# Designing a minibinder against a bacterial sulfatase-modifying factor enzyme-like domain-containing protein

Target sequence: MDVSGESPEHPVSGVSWPDAIAYTRWIDQKLRSWPEVPLELRNLLEKGWRVSLPSEMEWEKAARGKDGRRYPWGNESRDDSGNFRNQKTVRVGSLPCTECVYGLSDMSGNVWEWTRSSYRDYPITKTPNSPNLDLEKDALWVMRGGSFADTERYVRSAVRGAADPGVKRPFIGFRLALSKFQVDPE

Starting binder sequence: MFRKITSTVPSPSSNPSLTITIYSFPDDDGDEIKILELKATKKDKNGKEKVVSYFLKKAIEEVIDNN

All structures and binding outcomes described here were predicted by computation, and none was measured experimentally.

## Candidate 1

Three substitutions, F to L at position 2, I to L at position 5 and L to Y at position 36, were together predicted to be severely damaging relative to the starting design, the first baseline. Originally, F2 lay against target Y102 and I5 against target E40, while L36 touched target V51, L176, A177 and L178. The new complex could not be modelled reliably. Tyrosine may have been too bulky for that hydrophobic site, but its effect was not isolated.

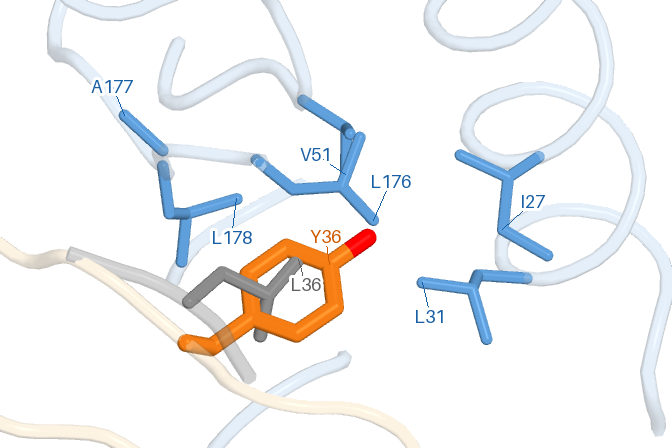
L to Y at binder position 36 near target V51, L176 and L178, with the old side chain gray, the new one orange and target residues blue. Each close-up shows one of several predicted models, with close polar atoms joined by dashes; the text counts only contacts that most of the models share.

## Candidate 2

Changing Y to F at position 54 was predicted to be harmless, with no clear gain, so the baseline stood. Both loop residues touched target V92 and made a backbone hydrogen bond with target P8, suggesting that the hydroxyl was dispensable.

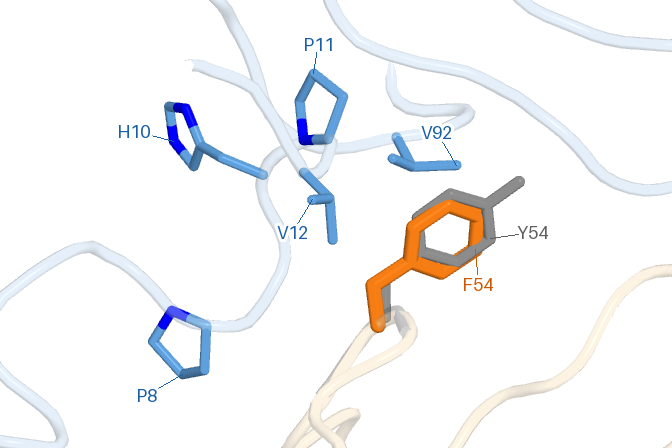
Y to F at binder position 54, beside target P8, P11 and V92.

## Candidate 3

Combining Y to F at position 54, F to R at position 55 and L to Q at position 56 was predicted to strengthen binding, and this became the baseline. F54 added contact with target P11, while Q56 kept contact with target P8 but not D2. R55 gave up phenylalanine's contacts with target V12 and R175, retained Y23 and L176, and newly packed against F174 while hydrogen bonding to its backbone. Arginine can offer both a nonpolar stem and a hydrogen-bonding tip, although no single substitution could be credited here.

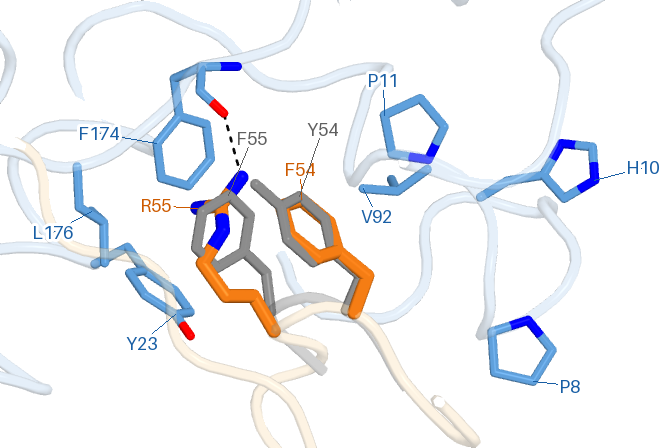
F to R at binder position 55 and Y to F at position 54, with target P8, P11, Y23 and F174.

## Candidate 4

The substitution of N to G at position 15 was predicted to be tolerated, without displacing the baseline. Neither loop residue held a lasting contact with the target. Elsewhere, binder I20 gained target W34, K57 gained target Y23, and N67 lost target W34, with little net effect.

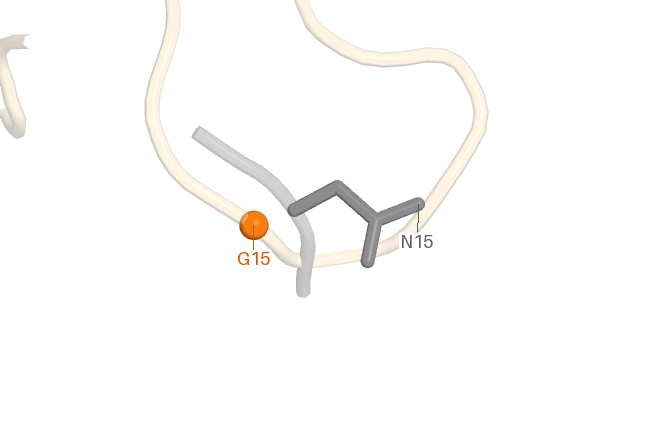
N to G at binder position 15, with no target residue near enough to show.

## Candidate 5

With I to P at position 64, the binder was less likely to bind, by the model, and the change was dropped. Helical I64 had rested against target W34, a contact proline lost. The binder also shifted, breaking the backbone hydrogen bond from its F54 to target P8. Proline lacks an amide hydrogen and may have disturbed the helix.

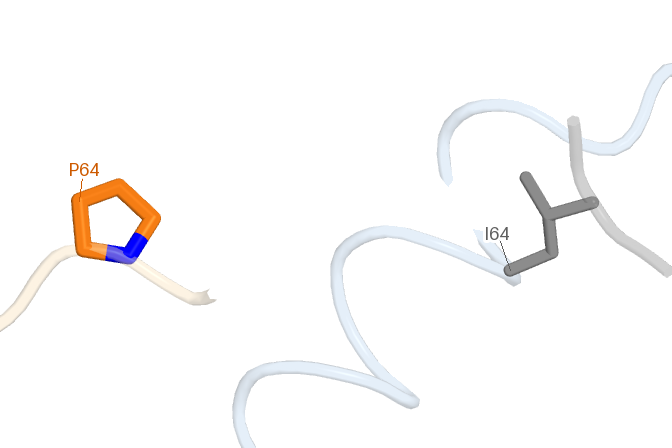
I to P at binder position 64, with the old binder overlaid on the new pose and no target residue near enough to show.

## Candidate 6

Changing D to A at position 29 left predicted binding essentially unchanged, and the baseline was kept. This loop aspartate had formed a salt bridge with target K126 in the starting design, but the pairing was no longer steady in the baseline, so alanine apparently had little to lose.

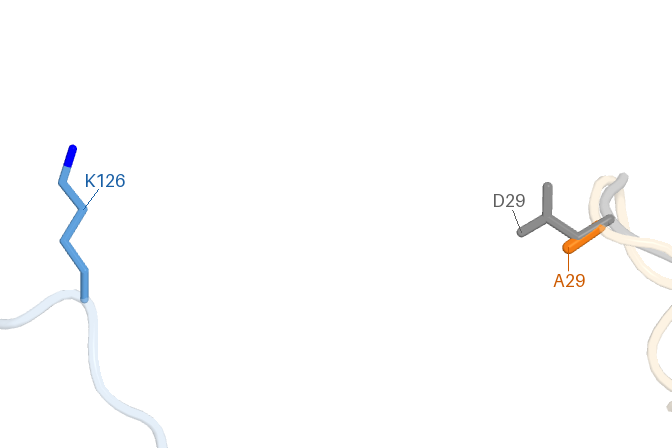
D to A at binder position 29, with target K126.

## Candidate 7

The combination of D to E at position 28, I to Q at position 35 and I to Y at position 64 was predicted to be harmful and was discarded. E28 preserved the salt bridge with target K61. Q35 kept target L104 and added A62, while Y64 kept target W34 and hydrogen bonded to S33. However, binder D65 lost its salt bridge with target K30. That loss, or placing a polar amide against nonpolar residues, may have outweighed the additions.

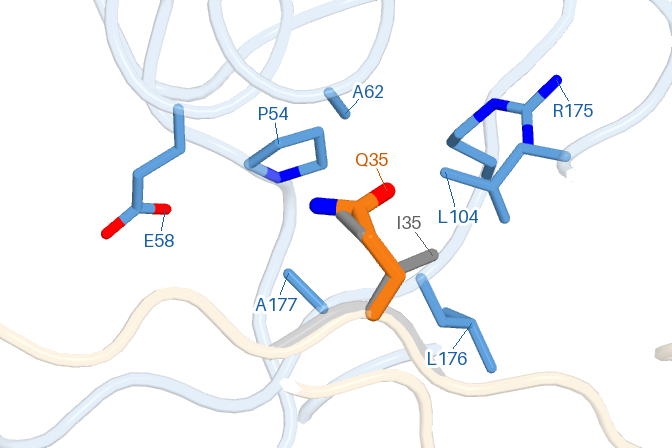
I to Q at binder position 35, among target A62, L104 and R175.

## Candidate 8

Predicted binding weakened with Q to W at position 56, which was not retained. Glutamine had touched target P8, whereas tryptophan lay against target Y23 and I27. Binder R55 lost both its packing and its backbone hydrogen bond with Y23, suggesting that the large ring displaced a useful neighbor.

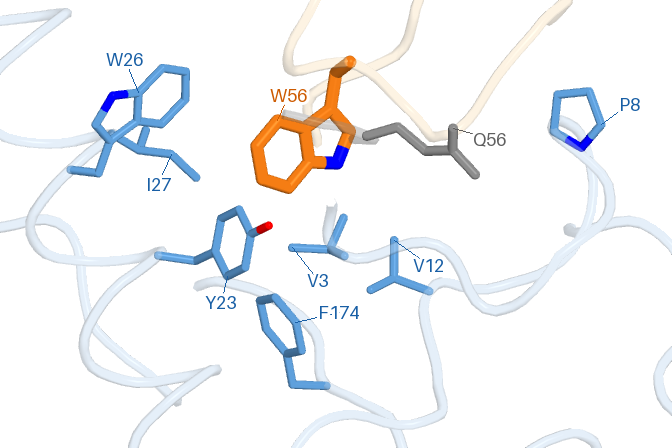
Q to W at binder position 56, with target P8, Y23 and I27.

## Candidate 9

Together, F to I at position 25, R to K at position 55 and K to Y at position 58 were predicted to be damaging, leaving the baseline in place. The smaller I25 kept target A62 and Y102 but lost K61. K55 still touched target Y23, F174 and L176 and added V12, yet lacked arginine's hydrogen bond to the F174 backbone. Position 58 went from grazing target D2 to no persistent contact. Any of these losses could have contributed.

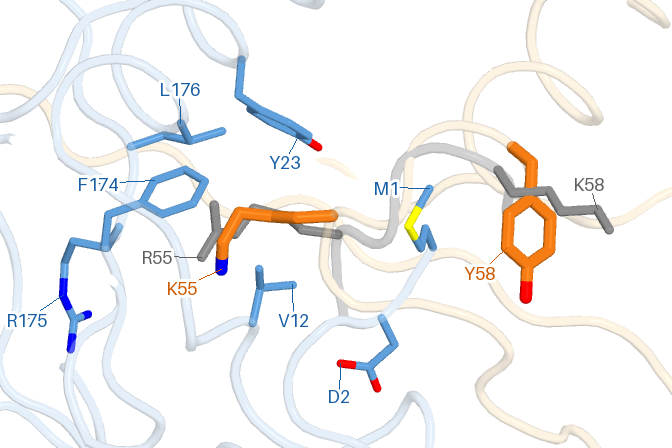
R to K at binder position 55 and K to Y at position 58, with target D2, Y23 and F174.

## Candidate 10

Shortening L to A at position 36 was predicted to weaken binding and was not adopted. The strand kept its backbone hydrogen bond with target L176, but alanine no longer reached target V51 or L178. Binder I22 also lost target L41 and L44, and binder L38 lost target L176. Leucine therefore appeared to support a wider hydrophobic cluster that backbone pairing could not maintain alone.

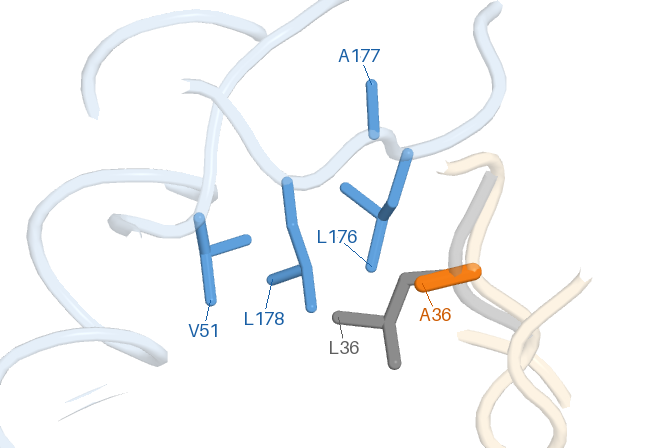
L to A at binder position 36, facing target V51, L176 and L178.

## Candidate 11

The model made binding less likely after L to S at position 18, so leucine stayed. Both strand residues touched target W34, but small, polar serine probably covered the ring less well. Farther away, binder Q56 took over the contacts R55 had made with target Y23.

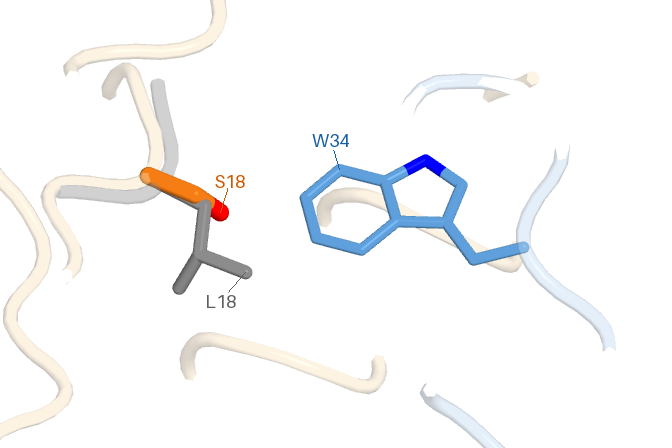
L to S at binder position 18, beside target W34.

## Candidate 12

On its own, R to I at position 55 was predicted to be harmful, and arginine was kept. Isoleucine still touched target Y23 and F174 and added V12, but lost L176 and the hydrogen bond to the F174 backbone. This isolated change suggested that arginine's reach and polar tip mattered more than added hydrophobicity.

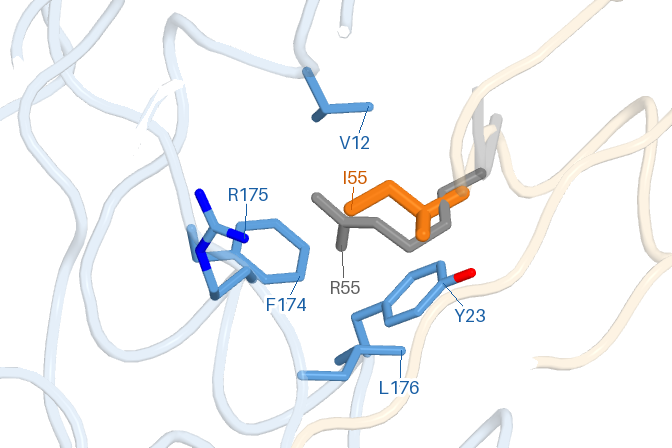
R to I at binder position 55, among target V12, Y23, F174 and L176.

## Candidate 13

A substitution of S to P at position 53 was predicted to be damaging and was set aside. Proline packed against target P8, which serine had only brushed. However, the binder shifted, and its F54 lost both target P11 and the backbone hydrogen bond with P8. A rigid ring in this strand may have misaligned the following loop.

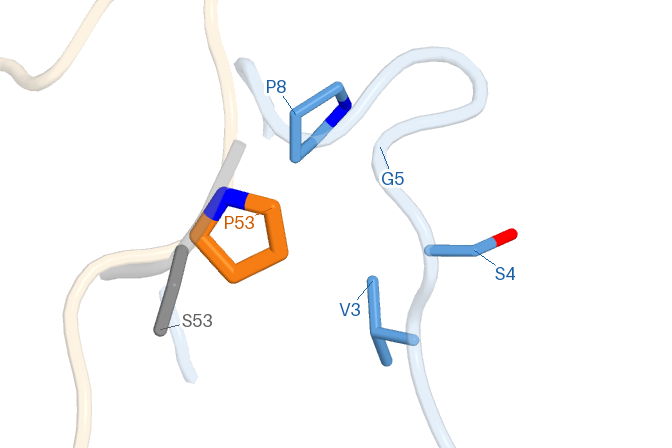
S to P at binder position 53 near target P8, with the old binder overlaid on the new pose.

## Candidate 14

Introducing I to R at position 35, E to S at position 37 and V to F at position 52 was predicted to weaken binding greatly, and none was carried forward. Where I35 had touched target L104, R35 put a positive charge near target R175. S37 lost glutamate's faint contacts with target L104 and R175, and F52 lost valine's with target P8 and E9. The binder shifted, moving its F54 from target P8, P11 and V92 onto V12, Y23 and F174. Charge repulsion was a plausible but untested cause.

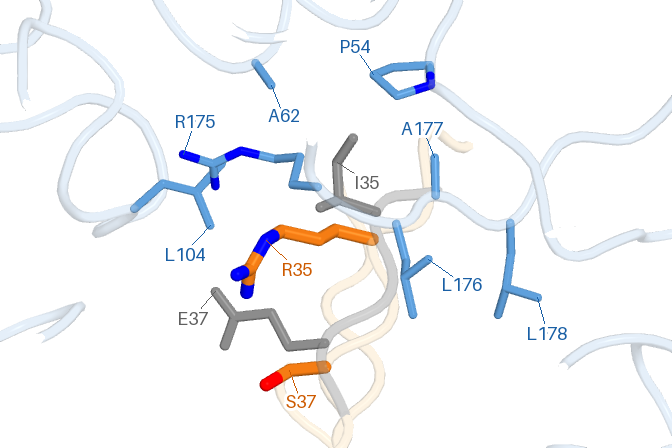
I to R at binder position 35 and E to S at position 37, near target L104 and R175.

## Candidate 15

Changing P to L at position 16 was predicted to be advantageous and established a new baseline. Neither loop residue made sustained contact with the target. Binder I20 gained target W34 and K57 gained target Y23, while I22 lost target L44 and N67 lost target W34. The same gains had brought no benefit in candidate 4, so the contacts did not explain this result.

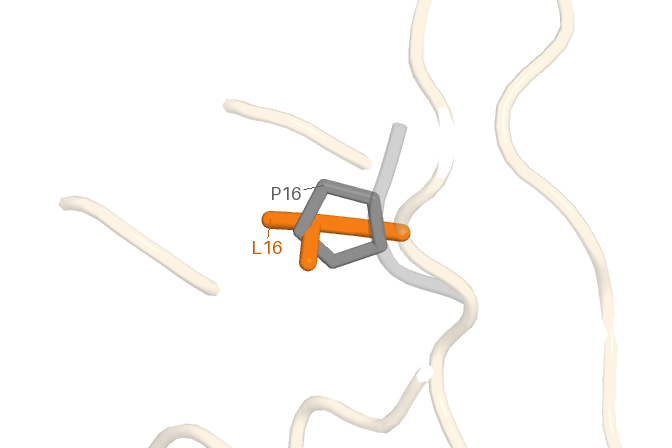
P to L at binder position 16, with no target residue near enough to show.

## Candidate 16

With I to M at position 22, D to N at position 28 and R to T at position 55, the design was less likely to bind, by the model, and the baseline stood. M22 kept target L178 but exchanged L41 for E40 and L44. N28 reduced the salt bridge with target K61 to a hydrogen bond. T55 kept target Y23 but lost F174 and L176. A new salt bridge between binder R3 and target E40 evidently did not compensate.

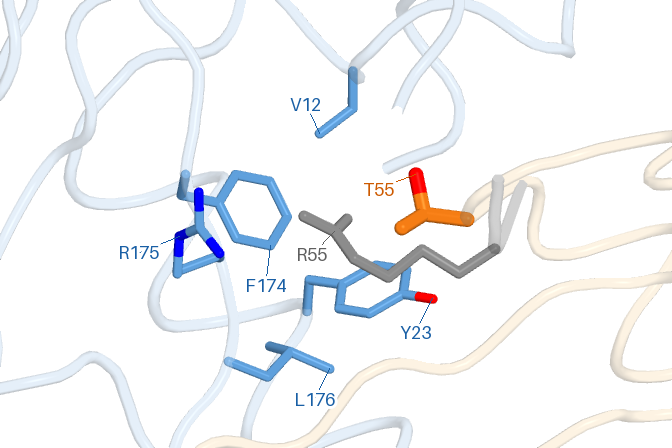
R to T at binder position 55, with target Y23, F174 and L176.

## The resulting design

Candidate 15 was the best overall and was predicted to bind far better than the start, with a confidently modelled interface. It carried P to L at position 16, Y to F at position 54, F to R at position 55 and L to Q at position 56.

Final binder sequence: MFRKITSTVPSPSSNLSLTITIYSFPDDDGDEIKILELKATKKDKNGKEKVVSFRQKKAIEEVIDNN

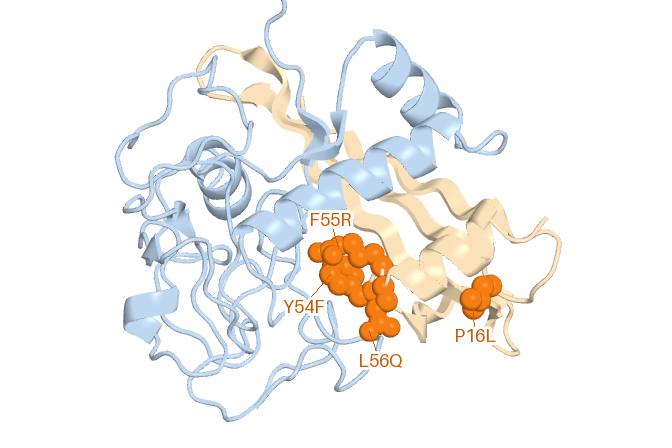
The final complex, with the target pale blue, the binder pale orange and side chains that differ from the start as orange spheres.

## What the predictions favored

The predictions favored a binder strand paired through K34 and L36 with the backbone of target L178 and L176, with leucine at position 36 reaching target V51 and binder I22 and L38 packing nearby. Target W34 was best served by nonpolar side chains at binder positions 18 and 64. The best design also kept salt bridges from its D28 and D65 to target K61 and K30, though neither was tested alone.

In the binder's contact loop, position 54 accepted either F or Y, with its backbone bonded to target P8. Position 55 favored arginine, spanning target Y23 and L176 and hydrogen bonding to the F174 backbone, while position 56 suited glutamine better than bulky tryptophan. Away from the interface, leucine was preferred to proline at position 16, and the substitutions at 15 and 29 mattered little.

The predictions argued against proline at binder positions 53 and 64, and against small side chains at 18 and 36. Less certainly, because these changes came in combinations, they discouraged tyrosine at position 36 and a polar or positive residue at position 35, beside target L104 and R175.